# Reading a minibinder interface on a barstar-domain protein

A tryptophan on a target loop is the landmark of this site, lying beside helices that present a mix of aromatic and very small side chains. The target is a barstar (barnase inhibitor) domain-containing protein from Actinomycetes, and the binder is a helical minibinder of 93 residues.

Target sequence: MASGPDALDRRYGQGVRTDRQGRADQPWQRRWTWNRGILDLWFTGRPTEPNLWARYDRRLRHEWAGVAPAHRQFDVPDQPAGTAFDLDGRFVTDVEGFYCAIGEAINGPGGYFGWNLDALHDRLRGRWGAQAPFRLVWHASAVARQHLVAGYDRHRNAPAVTLDSLLQMFAEHGVEVDLR

Starting binder: MSFDELMEELYELIEEFAEIVEKDPPDKKKVSKIVKKIVSVSDQLIDILKNEGGTEEDKKDVGHAIFMAIFLAAQFPGDALEKITKAYAKLMQ

A model of the two together, with the target as the first chain:
């Protein structure tokens, strides 16, 4: 693949770097074709508005949720047992949207609470904003009822995560869900 | 090692981490080992920025590399994510 310096070489812009490093077109660079806007946004600080992820497609929602842990506040205790968290379900049209939404429900704008089922399960054990048992008030849950349905999820190449499967997982781990 | 050499090492470690987590399930010993190396190199980069100085672009480069590691660590349970996000927090202080 590519030879010589390219656009991903660090700090060659003005030619003032003391050390010459790497070349673009590394295998990991192609794997990491992330939206630079999301990375740059997150680098300036944690979002202060909820639902900024909602304007993105599923791939970008996935990237949003995956970088969300960067602003975790360490040494902040979980909310008390039995806390009710409000999940804004208006934009939960896919499972990636669900992870973005629950991250914000528990941890505020740009918050993180898992980004796949295994991670979510681990988050329920505490140290990430909440520990089961707690209560989840799911507003506009009809959106998820309509969209998170059985079938094959071609985006993930896996069986679809359904609303019912999420509710079952929550019930099994002491999370009471109030669908609104 | 110089800042640029550490940055190259960090990208190589991230590539190795990506290969490890592509296995299902990933080898837990390999994950633990690579995460320790990523944190160690990240800490060295942060020390250079704090003690020897660096540009805002240097800091951004380190931060973007750590974001890639965070994304990989977010995929599975365990303490990898916590360790890597602590390194990011140090960078931003």

Every structure and outcome here is computed, and none is measured. Each trial mutates the current lead and is compared with it, so ranking higher means better predicted binding.

## Helix 3 and neighbouring helix 1

The first trial is M68F, in binder helix 3, where Met68 rests against target Trp32. The variant ranks level with the start and is not kept. Phe68 contacts target Trp34 and Leu39 instead, while binder His64 loses its hydrogen bond to target Arg36, so gains and losses may cancel.

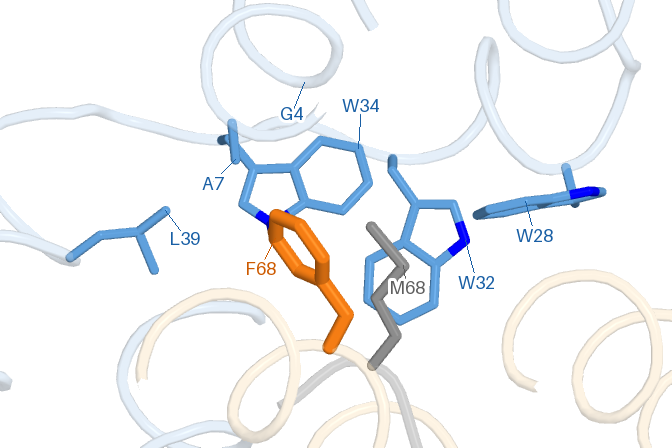
M68F near target Trp32, Trp34 and Leu39, with the old side chain gray, the new one orange and target residues blue. Here and below, any dashes link polar atoms that lie close in one sampled model; the description keeps to bonds found in a majority of the models.

Next, F3M and I14L come together in helix 1. Binder Phe3 has no consistent target contact, and Ile14 only grazes target Trp32. The ranking hardly moves, and the start remains the current lead. Leu14 settles against Trp32 in a shifted pose, binder Phe71 gains target Glu63, and the His64 bond to target Arg36 is again lost.

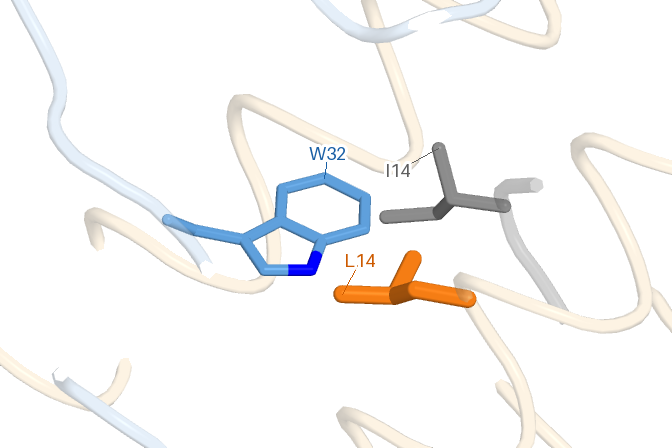
I14L beside target Trp32.

F67M replaces a helix 3 ring that lies against target Leu39, Trp42, Phe43, Val67 and Ala70. It ranks higher and becomes the current lead. Met67 retains Leu39, Phe43 and Ala70, while binder Phe71 gains target Glu63 and binder Ala74 gains target Gly66. A slimmer, flexible side chain may let the helix seat better, even though it touches less itself.

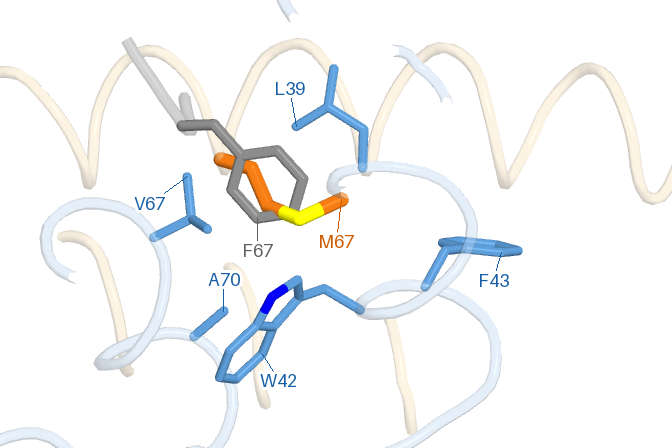
F67M among target Leu39, Trp42, Phe43, Val67 and Ala70.

F3R puts a charge in place of binder Phe3, which makes no lasting contact with the target. The rank is essentially unchanged, and Phe3 stays. Arginine finds no partner either, as expected for a position outside the interface.

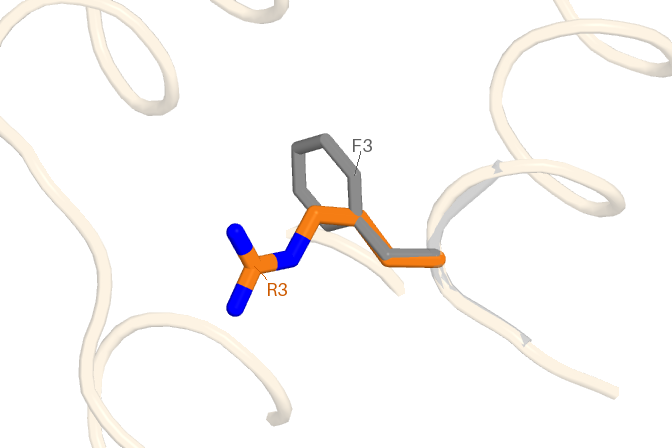
F3R with the old binder laid onto the new pose and no target residue near enough to draw.

## The end of helix 3 and its loop

Q75G removes a binder loop side chain. Gln75 leans on target Trp115, the landmark tryptophan, and makes a backbone hydrogen bond to target Asn116. This variant ranks far higher and is carried forward. The Asn116 bond survives, binder Gly78 gains a backbone hydrogen bond to target Asp122, and binder Met68 reaches target Leu39. Glycine allows backbone angles that other residues disfavor, so a better-fitting turn probably outweighs the lost Trp115 contact.

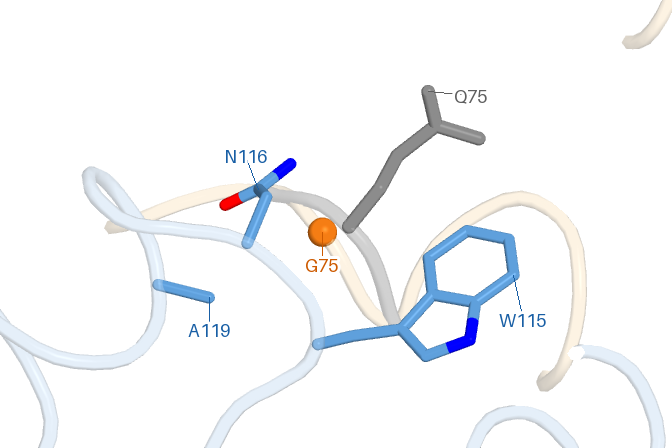
Q75G near target Trp115, Asn116 and Ala119, with the old binder laid onto the new pose.

I70Y changes binder Ile70, which sits against target Pro69 and Ala70. The result ranks far lower, so isoleucine stays. No reliable pose emerges, leaving no new contacts to interpret. A plausible inference is that tyrosine's long, rigid ring cannot fit so close to the target helix.

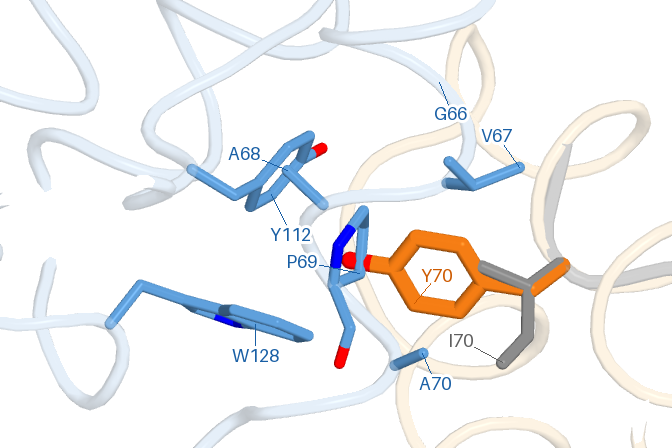
I70Y laid onto the earlier design's pose, near target Gly66, Pro69, Ala70, Tyr112 and Trp128.

## Charged positions around the rim

In helix 4, K86L swaps out a lysine that lies along target Phe74. It ranks about even with the current lead and is set aside. Leu86 keeps that contact, suggesting that lysine's hydrocarbon stem already does the job. Elsewhere, binder Glu82 gains packing with target Arg72, and a contact between binder Met67 and target Trp42, which varies among the models, drops out.

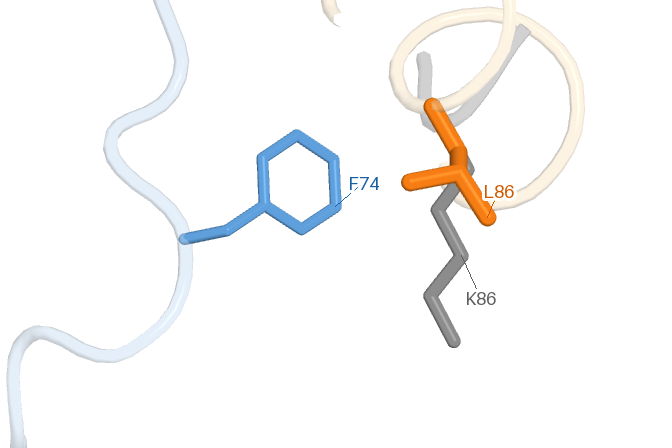
K86L beside target Phe74.

E12D shortens a helix 1 glutamate that only brushes target Arg31. The ranking holds steady, and Glu12 is retained. Asp12 does form a salt bridge with Arg31, but exposed ion pairs compete with water and may add little.

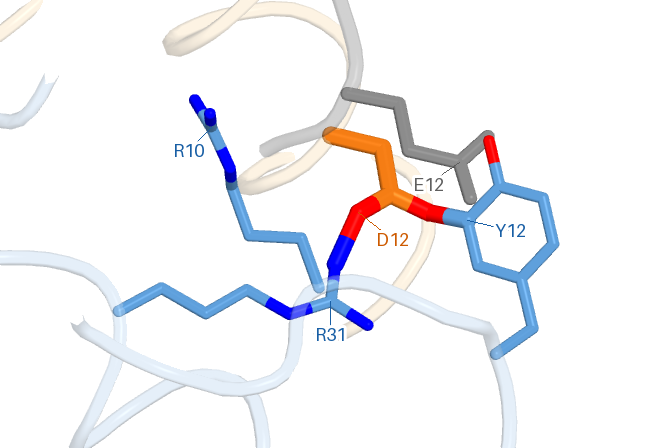
E12D with target Arg10, Tyr12 and Arg31.

D61L alters a helix 3 aspartate that forms salt bridges with target Arg20 and Arg23, hydrogen bonds to Gln29 and touches Trp28. The variant ranks neither higher nor lower to any real degree, so Asp61 stays. Leucine gives up the polar bonds and nestles against Trp28 and Gln29, perhaps an even trade.

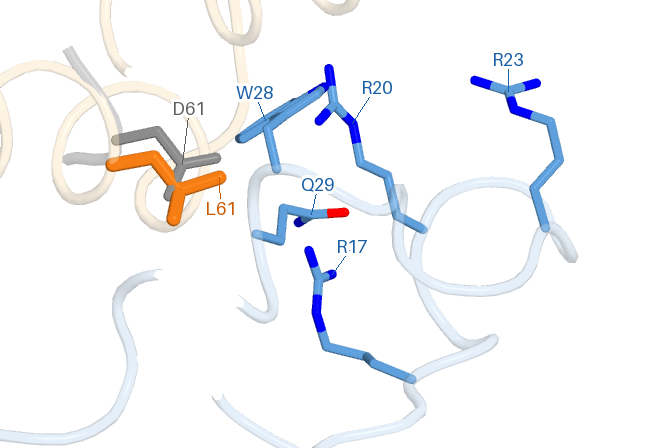
D61L near target Arg20, Arg23, Trp28 and Gln29.

## The centre of the site and the binder's loops

The next trial pairs F71M with F76L. In the current lead, binder Phe71 contacts target Tyr12, Trp34, His62, Glu63, Gly66 and Trp115, while binder Phe76 makes a backbone hydrogen bond to target Arg123. The pair ranks higher, and both mutations are kept.

Met71 lies against target Trp34, Glu63, Gly66 and Val67, and Leu76 preserves the backbone bond. Binder Ile14 loses target Trp32, and binder Met68 loses target Leu39. Methionine may follow the target helix more comfortably than a ring does, but neither mutation is tried alone, so the credit cannot be assigned.

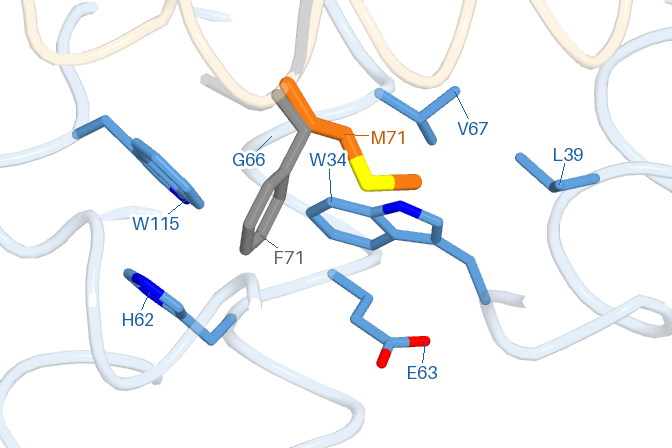
F71M among target Trp34, His62, Glu63, Gly66, Val67 and Trp115.

D24M changes a binder loop aspartate with no stable partner on the target. Its rank is much the same, and it is not adopted. Met24 makes no steady contact either, which likely explains the indifference.

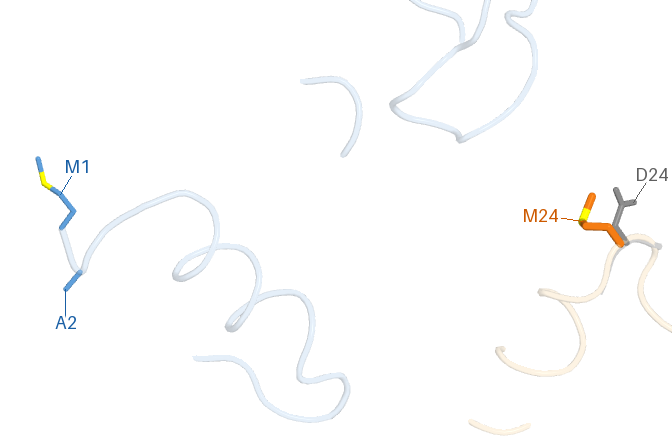
D24M with target Met1 and Ala2.

## The helix 3 face toward target Phe43 and Leu39

K59W replaces a binder lysine resting on target Phe43. There is no real change in rank, and Lys59 remains. Despite its size, Trp59 only skims Phe43, so the geometry apparently offers no useful aromatic stacking.

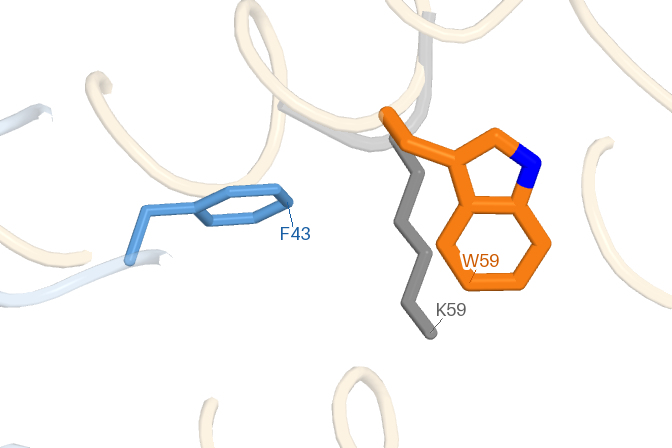
K59W beside target Phe43.

G63F and K86M are tried together. Binder Gly63 scarcely reaches target Phe43, and binder Lys86 contacts target Phe74. This combination ranks lower and is dropped. Phe63 meets target Leu39, Trp42 and Phe43, Met86 keeps Phe74, and some peripheral contacts appear. However, binder His64 loses its hydrogen bond to target Asp40, and binder Met67 loses Phe43. The new ring may crowd its neighbours. Leucine's earlier neutrality at position 86 fits that reading, but does not isolate the cause.

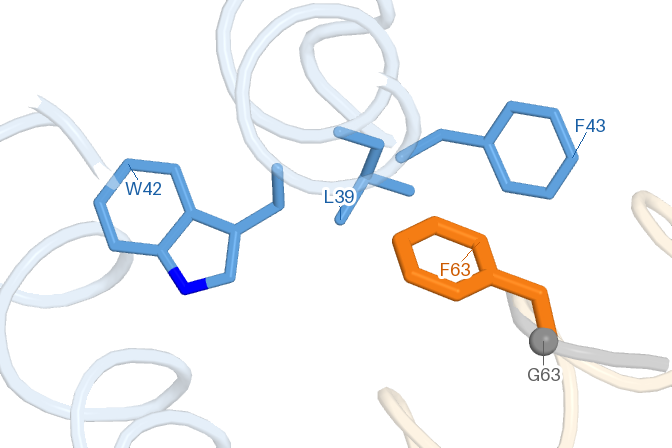
G63F near target Leu39, Trp42 and Phe43.

M68F returns on the current lead, where binder Met68 now touches target Trp34. It ranks about level, so methionine stays. Phe68 contacts target Trp32 and Leu39, and helix 1 gains interactions, including a salt bridge from binder Asp4 to target Arg23. These additions bring no evident benefit, and both backgrounds suggest room for either hydrophobic side chain.

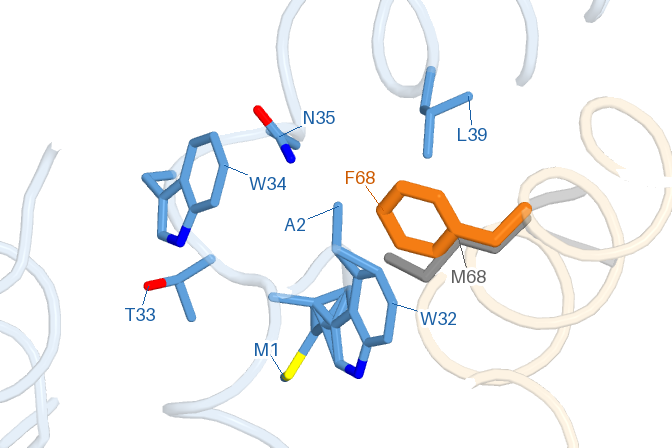
M68F with target Trp32, Trp34 and Leu39.

## Helix 4 against target Pro69

L81M changes a binder leucine tucked against target Pro69, Tyr112 and Trp128. The mutant ranks lower, and Leu81 is retained. Met81 touches the same residues, while binder Met67 loses target Ala70 and binder Glu12 gains a salt bridge to target Arg31. The contacts do not clearly explain the drop. Leucine's branched shape may fill this spot better, with less flexibility to lose on binding.

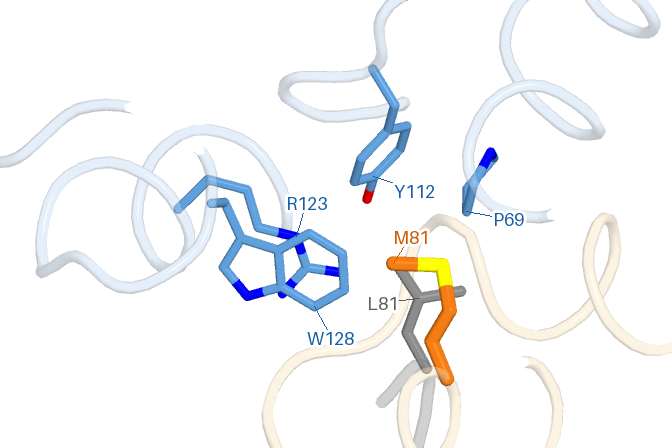
L81M among target Pro69, Tyr112, Arg123 and Trp128.

## The whole interface

The best design overall carries F67M, F71M, Q75G and F76L. It ranks far higher than the start, and its interface is predicted with confidence.

Final binder: MSFDELMEELYELIEEFAEIVEKDPPDKKKVSKIVKKIVSVSDQLIDILKNEGGTEEDKKDVGHAIMMAIMLAAGLPGDALEKITKAYAKLMQ

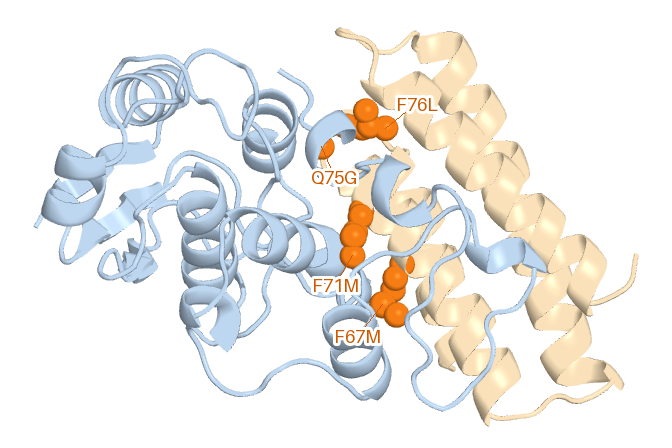
The final complex, with the target pale blue, the binder pale orange and side chains that differ from the start as orange spheres.

The predictions favor nonaromatic hydrophobic side chains along the centre of binder helix 3. Methionine at 67 suits the patch around target Leu39 and Phe43, and isoleucine at 70 suits target Pro69 and Ala70. Methionine at 71, over target Trp34 and Gly66, is favored together with leucine at 76. In the following loop, glycine at 75 gives the largest predicted gain, and the loop meets target Asn116, Asp122 and Arg123 through backbone hydrogen bonds. On helix 4, leucine is preferred to methionine at 81.

Around that core, binder Lys60 and His64 pair with target Asp40, and binder Glu82 with target Arg127, though no trial mutates them. Binder positions 12, 14, 59, 61, 68 and 86 tolerate a substitution without benefit, as do the noncontacting positions 3 and 24. The predictions argue against tyrosine at 70 and, less certainly, a bulky ring at 63. Overall, they favor side chains that appear to let the helix and loop sit comfortably over those that simply add contacts.